# Fitting a helical minibinder to CyaY

The target is CyaY from Neorickettsia, a bacterial member of the frataxin family. Its binding site is a face of β-strands and adjoining loops, where nonpolar side chains lie between charged ones.

Target sequence: MAGNRLRKQRMKRWCYIWPRGFPWIFLHAMNSEIHFAKLSAVVFDEIVALAGRSPLCDEYDCNEGVVELFLRQGAFLIVGKADLGEIWVSSLAIGAERFYLDDGKRFVNKSGEEIVSWIKKILQL

Starting binder, 65 residues: SRRQRELEEHIMIAQGAVQEVIRSGGSREAKRRALRIILEGFALFPDSPEARRRLDALAEQVAAQ

Modelled complex:
């Protein structure tokens, strides 16, 4: 049986960004952060799924807008910055890479590469 | 400067986390917390060679445990 599902179940508290039942979600600033939360949650779920398939990834953890990947080559930290509309990736090997919300649809770095595609390269998938 | 003070504050937090790694005998949870703080520092100060050097040194201390 693939360890992917067991690791995903252990991480069920993944990426929960918004408290449920918040009545004031129609404010402009909150609408922008709610949009970010929805898009980034999809990205984090995709990253976790990739991590579970990668032979390089020994373990992962996802909690409240933070994904940690524990690769054979070292740890990667992935953090959502709702106030900036950005996702930050850092590791000892690469330092830091920032991904910006492009046209309100996807997160891209300065080179225009989308974050999930970029992570696939790190995971050799 | 304000940026320098922010860096010193982050380094102090990271140093405290590394001391907890040492105190705990290299516990897995302490190492993970220390590495998370160190990696947050790379993202907070992405264009600072000083920050990179100091955070790398702390990461080496974690790895030594």
């Amino acid at each position: 049986m693939a360890g992917n599902r067991l690791r995903k179940q252990r991480m069920k508290r993944w990426c929960y960004i918004w408290p449920r039942g918040f009545p004031w979600i129609f404010l402009h600033a909150m609408n922008s952060e709610i949009h970010f939360a929805k898009l980034s949650a999809v990205v984090f779920d995709e990253i976790v799924a990739l991590a579970g398939r990668s032979p390089l990834c020994d373990e992962y953890d996802c909690n409240e807008g933070v994904v940690e990947l524990f690769l054979r080559q070292g740890a990667f930290l992935i953090v959502g910055k709702a106030d900036l509309g950005e996702i930050w990736v850092s590791s000892l090997a690469i330092g830091a890479e920032r991904f910006y919300l492009d046209d309100g649809k996807r997160f891209v770095n300065k080179s225009g590469e989308e974050i999930v595609s970029w992570i696939k390269k790190i995971l050799q998938l | 400067s304000r940026r320098q003070r922010e860096l010193e504050e982050h380094i102090m937090i990271a140093q405290g986390a590394v001391q907890e790694v040492i105190r705990s005998g290299g516990s897995r949870e302490a190492k993970r917390r220390a590495l998370r703080i160190i990696l947050e520092g790379f993202a907070l100060f992405p264009d600072s060679p000083e920050a990179r050097r100091r955070l790398d040194a702390l990461a080496e201390q974690v790895a030594a445990q």

Binder helix 2 lies across the strands, while helix 3 meets the target loop at L92. All structures and binding outcomes here are computational estimates, and none has been measured. Each mutant is made from the running best and compared with it.

## The middle of helix 2

Does binding get worse or better with E40L?

Prediction: Much better, most likely. The binder's E40 rests against target L77, whereas leucine contacts target W88. Replacing a charge with hydrocarbon probably suits this nonpolar surface. This mutant becomes the running best.

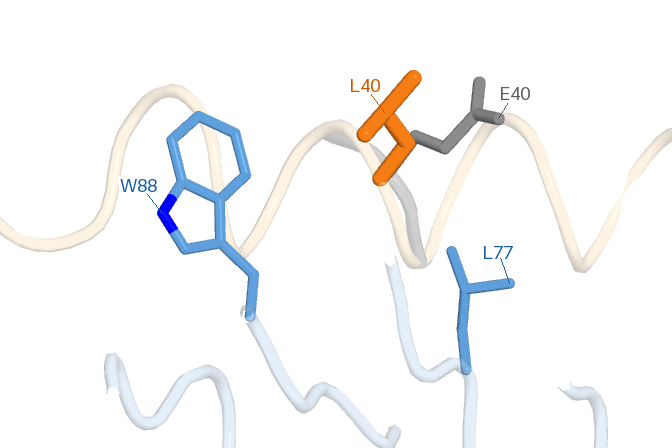
E40L beside target L77 and W88, with the old side chain gray, the new one orange and target residues blue. Only one of the repeated predictions is pictured each time, with dashes for its possible hydrogen bonds; the text goes by what most predictions agree on, which may be fewer bonds.

## Along helices 2 and 3

Would R32I+R52V+A59M make the binder better?

Prediction: Probably not; it looks far worse. In the running best, binder R32 forms a salt bridge with target E59 and leans on F70. On helix 3, R52 hydrogen-bonds to the backbone of target L92, a residue that binder A59 also touches. The mutant cannot be placed reliably, so no single swap can be blamed. None is kept.

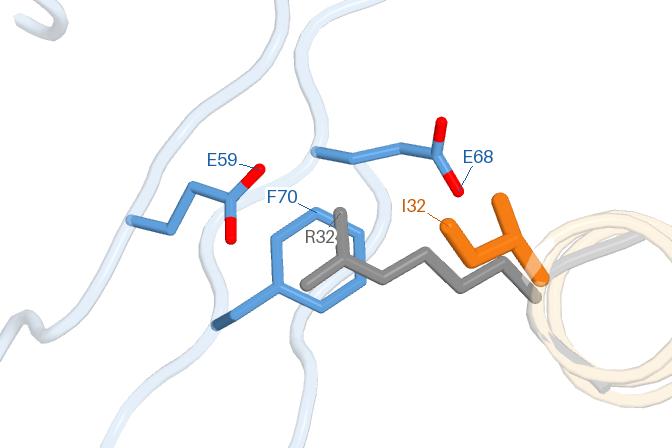
R32I laid onto the earlier pose, near target E59, E68 and F70.

What's the likely effect of A43Y+A59F?

Prediction: Likely a large loss in binding. Binder A43 sits against target W88, its backbone hydrogen-bonded to R98, and binder A59 meets target L92. Aromatic rings may crowd these close approaches, though the mutant's pose is too uncertain to show it. Both alanines stay.

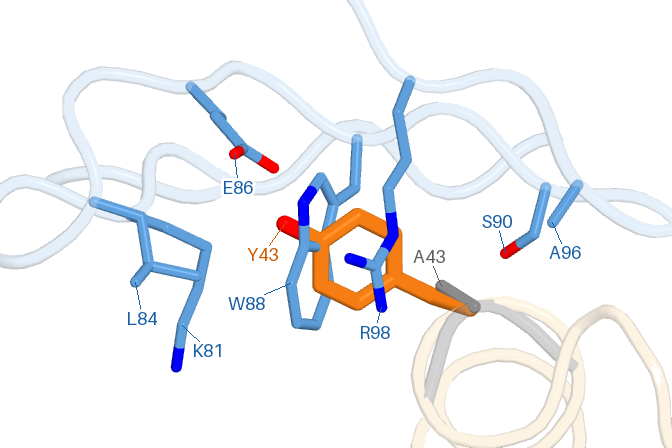
A43Y laid onto the earlier pose, with target residues including W88, S90 and R98.

Is binding worse or better with L40E+L44E?

Prediction: Much worse, most likely. Both binder leucines lie against target W88. Neither glutamate holds a lasting contact, and the binder shifts. Carboxylates probably give up too much hydration beside this ring. L40E undoes the earlier gain, so the share due to L44E is unclear. The mutant is dropped.

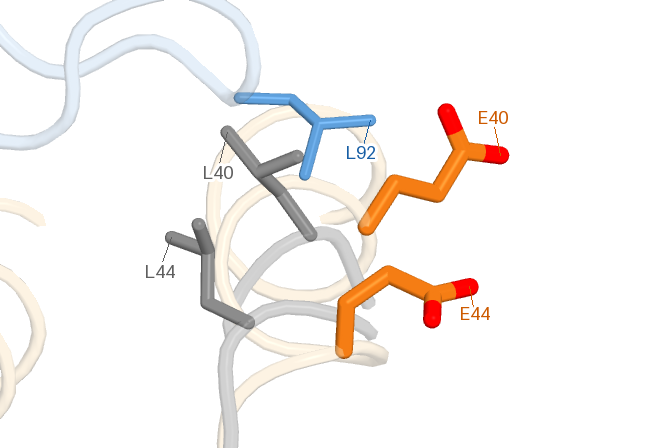
L40E+L44E with target L92, the old binder laid onto the new pose.

Would R28M+I38L improve the binder?

Prediction: Probably not; it looks much worse. Binder R28 pairs with target E59, while binder I38 only grazes target L92. Methionine cannot form that salt bridge, a plausible cause, but the swaps come together and yield no dependable pose. The running best stands.

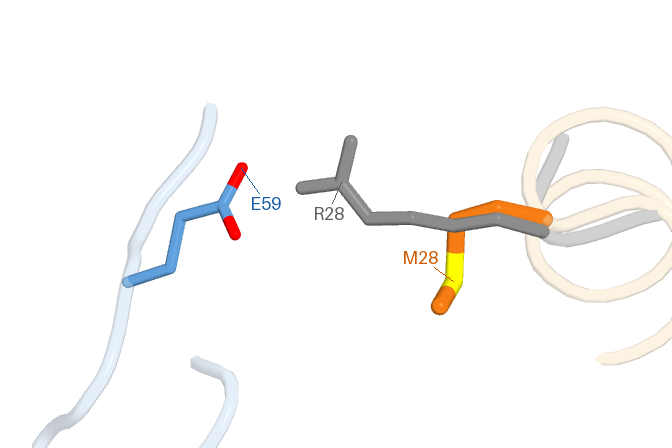
R28M laid onto the earlier pose, beside target E59.

What's the likely effect of E29R+L44M?

Prediction: Likely a gain in binding. Binder position 29 has no stable target contact before or after, and M44 rests on target W88 as leucine does. Flexible methionine may fit the ring better, or E29R may improve the charge balance near the target's acidic residues. The contacts do not decide between these. Both swaps are carried forward.

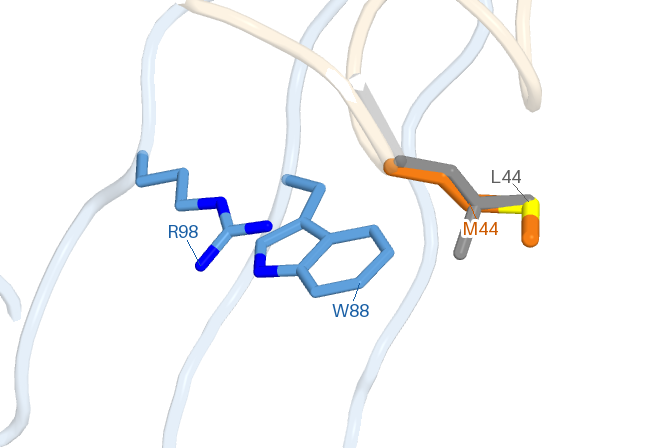
L44M beside target W88 and R98.

## Helix 2 against the strands and loop

Does binding get worse or better with R28L+F42D+A43G?

Prediction: Far worse, most likely. The swaps remove binder R28's bridge to target E59, binder F42's ring against target S91, L92 and G95, and binder A43's methyl against target W88. Aspartate is costly to bury and glycine tends to loosen helices, so several causes are possible. No trustworthy pose emerges, and nothing is kept.

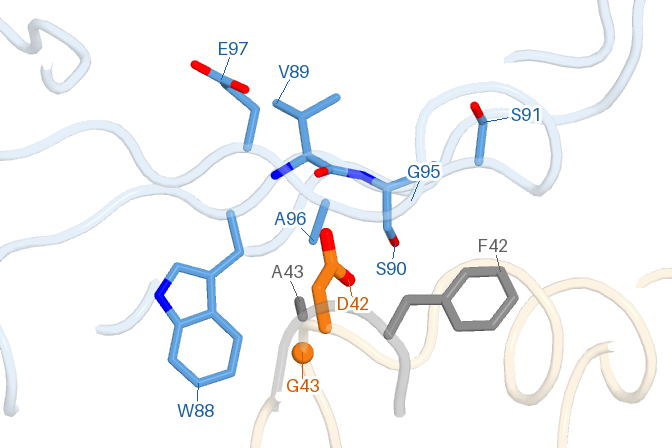
F42D+A43G laid onto the earlier pose, with target residues including W88, S91 and G95.

Would M12A+L35T+F42I make the binder better?

Prediction: Probably, yes. Position 12, on helix 1, makes no lasting target contact either way. Binder L35 rests on target L92, whereas T35 just brushes A75. Binder I42 keeps the contact with target G95 but trades S91 and L92 for S90.

Elsewhere, binder R36 gains target E68, binder L39 gains target F76, and binder L40 leaves target W88. Smaller side chains may let helix 2 settle differently, though no swap can be credited alone. All three join the running best.

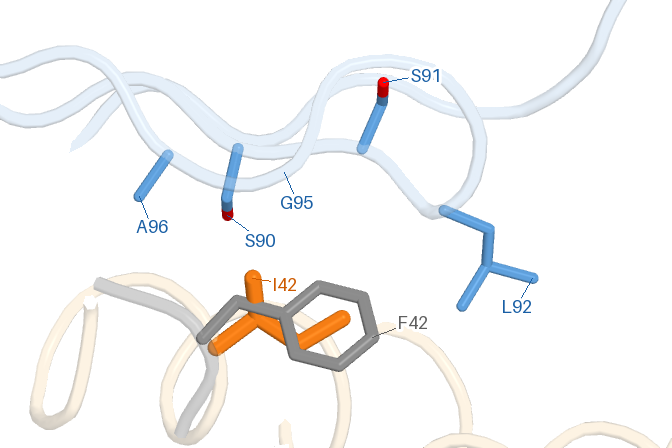
F42I among target S90, S91, L92, G95 and A96.

What's the likely effect of L39Y?

Prediction: Likely a loss in binding. Binder L39 nestles among target A75, F76, L77, S90, S91 and L92, with a backbone hydrogen bond to S90. Tyrosine keeps these except F76, and binder L40 regains target W88. The larger, flat ring probably fits this hollow less well. Leucine stays.

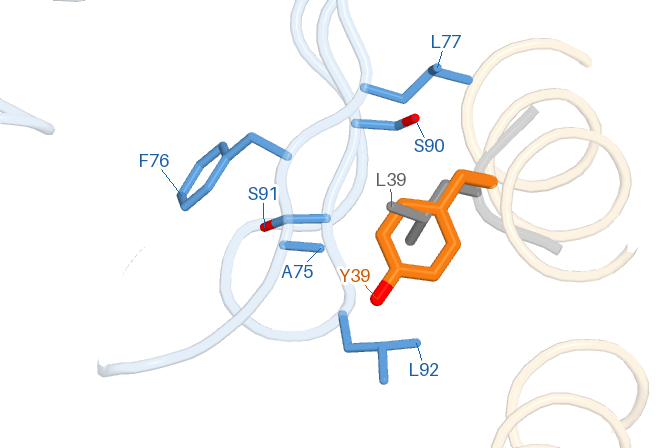
L39Y among target A75, F76, L77, S90, S91 and L92.

## The acidic edge and neighboring strands

Is binding worse or better with R28K+I38V?

Prediction: Most likely neither. Binder K28 preserves the salt bridge to target E59, and binder V38 skims target L92 just as isoleucine does. Conserving the positive charge and the small nonpolar contact appears sufficient. The running best is unchanged.

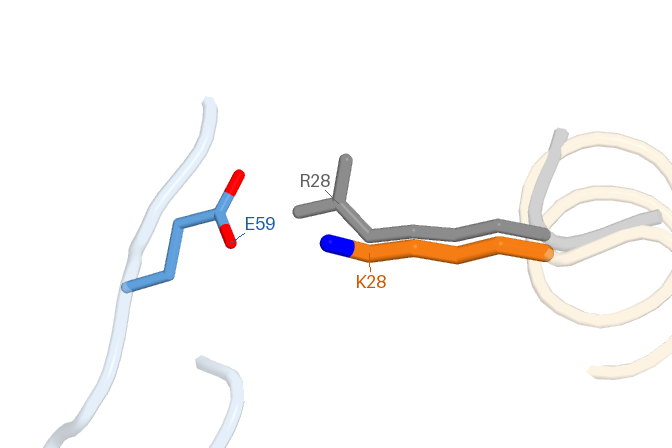
R28K beside target E59.

Would R28Y+L39Y+L40Y improve the binder?

Prediction: Probably not; it looks far worse. Binder Y28 reduces the bridge with target E59 to a glancing touch, and binder Y39 again misses target F76. Binder L40 only brushes target L77, V79 and S90, whereas Y40 presses on target V79 and W88 and hydrogen-bonds to K81. The pose shifts, and the new contacts apparently fail to offset the disruption. The mutant is dropped.

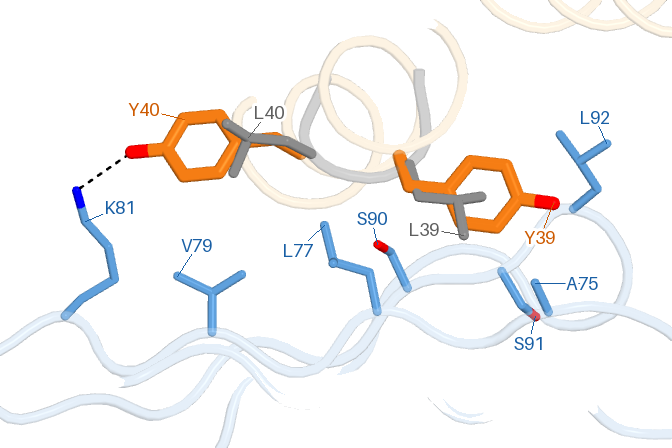
L39Y+L40Y with target residues including L77, V79, K81 and S90.

What's the likely effect of R32W+R36H+R52H?

Prediction: Likely a large loss in binding. Binder R32 and R36 form salt bridges with target E59 and E68, respectively, and binder R52 bonds to the backbone of target L92. Tryptophan and mostly neutral histidine lack arginine's charge and flexible reach. That may explain the loss, but the mutant's placement is unresolved. The arginines stay.

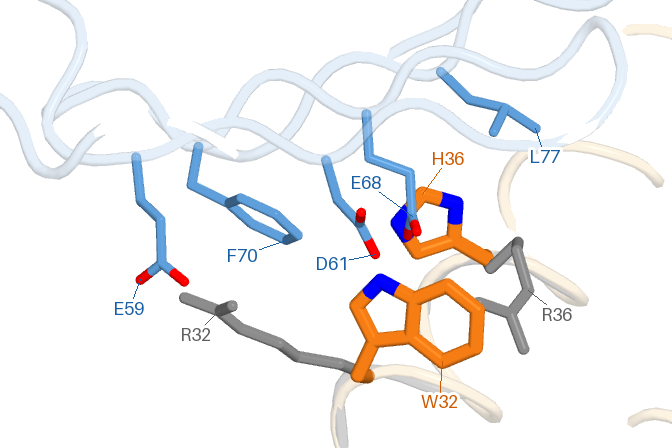
R32W+R36H laid onto the earlier pose, with target residues including E59, E68 and F70.

Does binding get worse or better with A43I?

Prediction: Worse, most likely. Isoleucine keeps alanine's contact with target W88 and adds V79 and S90, but loses the backbone hydrogen bond to R98. Binder I42 gains target L92 and A96, while binder M44 and P46 part from target W88 and R98, respectively. The extra bulk probably lifts this end of the helix. Alanine stays.

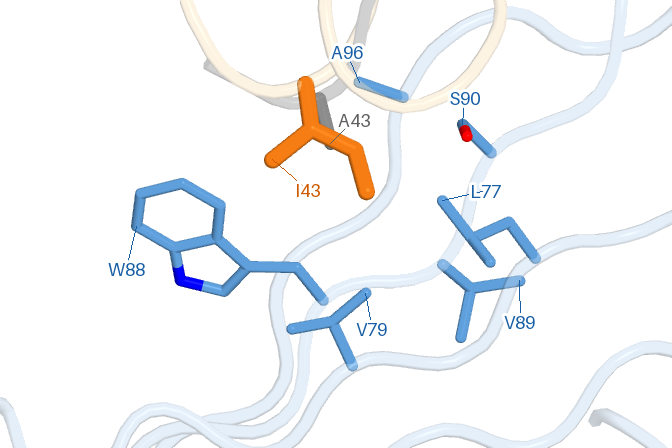
A43I with target residues including V79, W88 and S90.

## The rim and outer helices

Would Q15R+D56E+E60R make the binder better?

Prediction: Probably not; it looks unchanged. Binder positions 15 and 60 hold no consistent target contact, and either acid at binder position 56 only grazes target L92. Binder I42 gains target L92, while binder L39 loses its packing against target S90. The swapped positions seem too peripheral to matter much, and the running best stands.

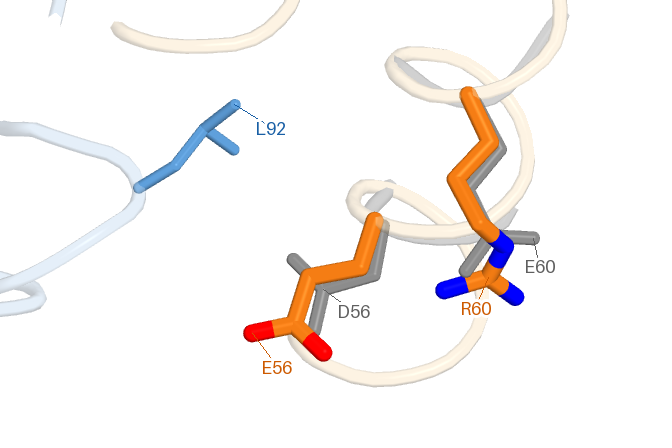
D56E+E60R with target L92.

What's the likely effect of P46E?

Prediction: Likely no real change. P46, in a binder loop, rests against target R98. Glutamate keeps that contact and adds a salt bridge, but competition from water may leave the pairing worth little. Proline stays.

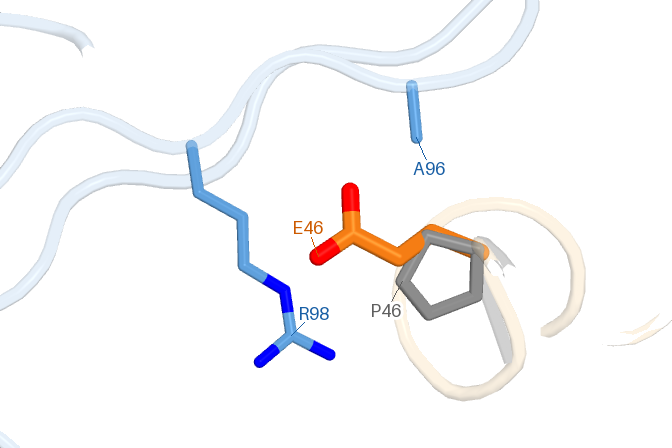
P46E beside target A96 and R98.

Is binding worse or better with I22R?

Prediction: Most likely neither. On binder helix 1, neither isoleucine nor arginine engages the target steadily, which probably explains why so different a side chain is tolerated. The swap is not kept.

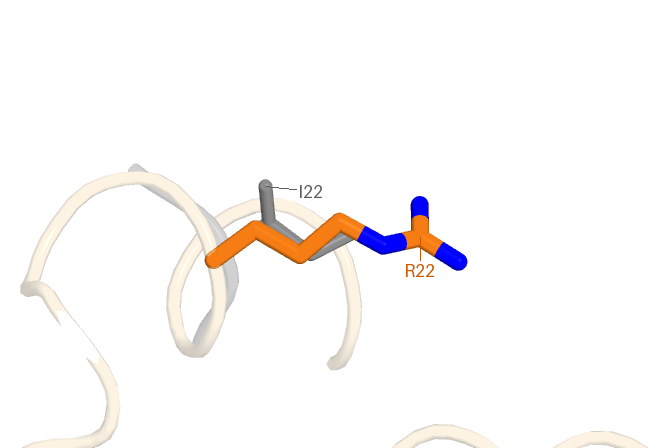
I22R, with no target residue near enough to be drawn.

Would P46D improve the binder?

Prediction: Probably not; it looks about the same. Aspartate exchanges proline's packing against target R98 for a salt bridge. As with glutamate, pairing charges here appears to offer no net advantage. Proline again stays.

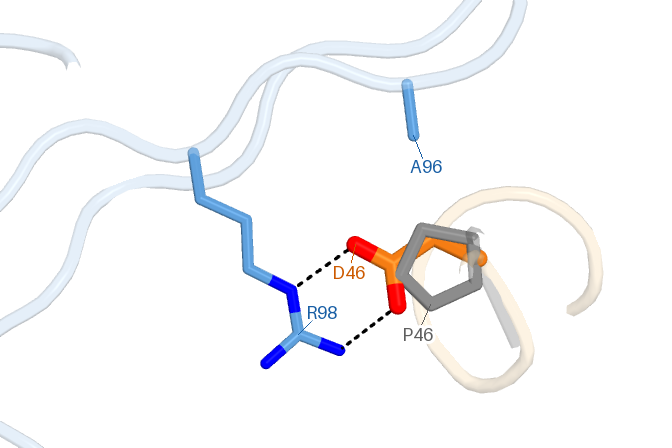
P46D beside target A96 and R98.

What's the likely effect of R32I?

Prediction: Likely no real change. Binder I32 loses the bridge to target E59 but still leans on F70. That bridge seems dispensable, perhaps because binder R28 also pairs with target E59. This points toward the helix 3 swaps as the trouble in R32I+R52V+A59M, although the background has since changed. The swap is not kept.

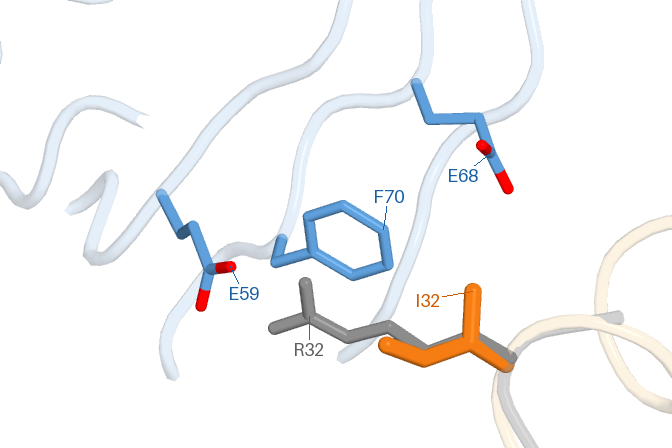
R32I near target E59, E68 and F70.

## The interface as a whole

The best design overall carries M12A+E29R+L35T+E40L+F42I+L44M. It is predicted to bind far better than the start, and its interface is modelled with confidence.

Final binder: SRRQRELEEHIAIAQGAVQEVIRSGGSRRAKRRATRIILLGIAMFPDSPEARRRLDALAEQVAAQ

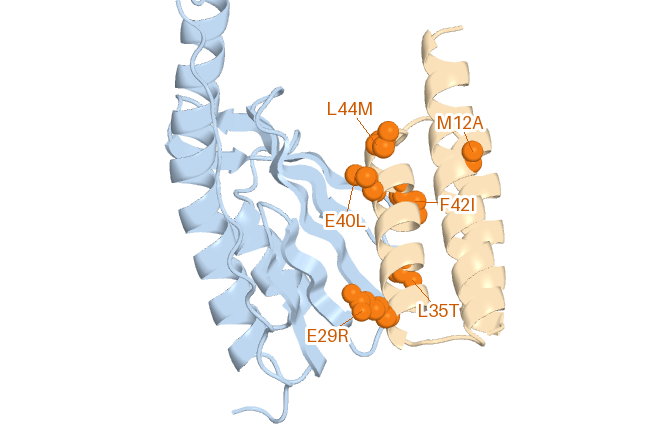
The final complex, with the target pale blue, the binder pale orange and side chains that differ from the start as orange spheres.

The predictions favor a helix that presents modestly sized nonpolar side chains to the target's strands. On the binder, that means leucine at 39 in the hollow by target F76 and S90, leucine over glutamate at 40, and a small alanine at 43 against target W88. Binder I42 and M44 fit this pattern, though their gains come only alongside other swaps.

Around that core, the favored binder keeps a positive charge at 28 facing target E59, R36 facing target E68, and R52 and A59 beside target L92. The evidence for these comes from combined swaps and is less direct. Binder positions 22, 32 and 46 tolerate the single swaps tried.

The predictions argue against extra bulk at binder positions 39 and 43, acidic residues on the nonpolar face, and removing several interface arginines at once. An added contact or salt bridge does not by itself improve predicted binding.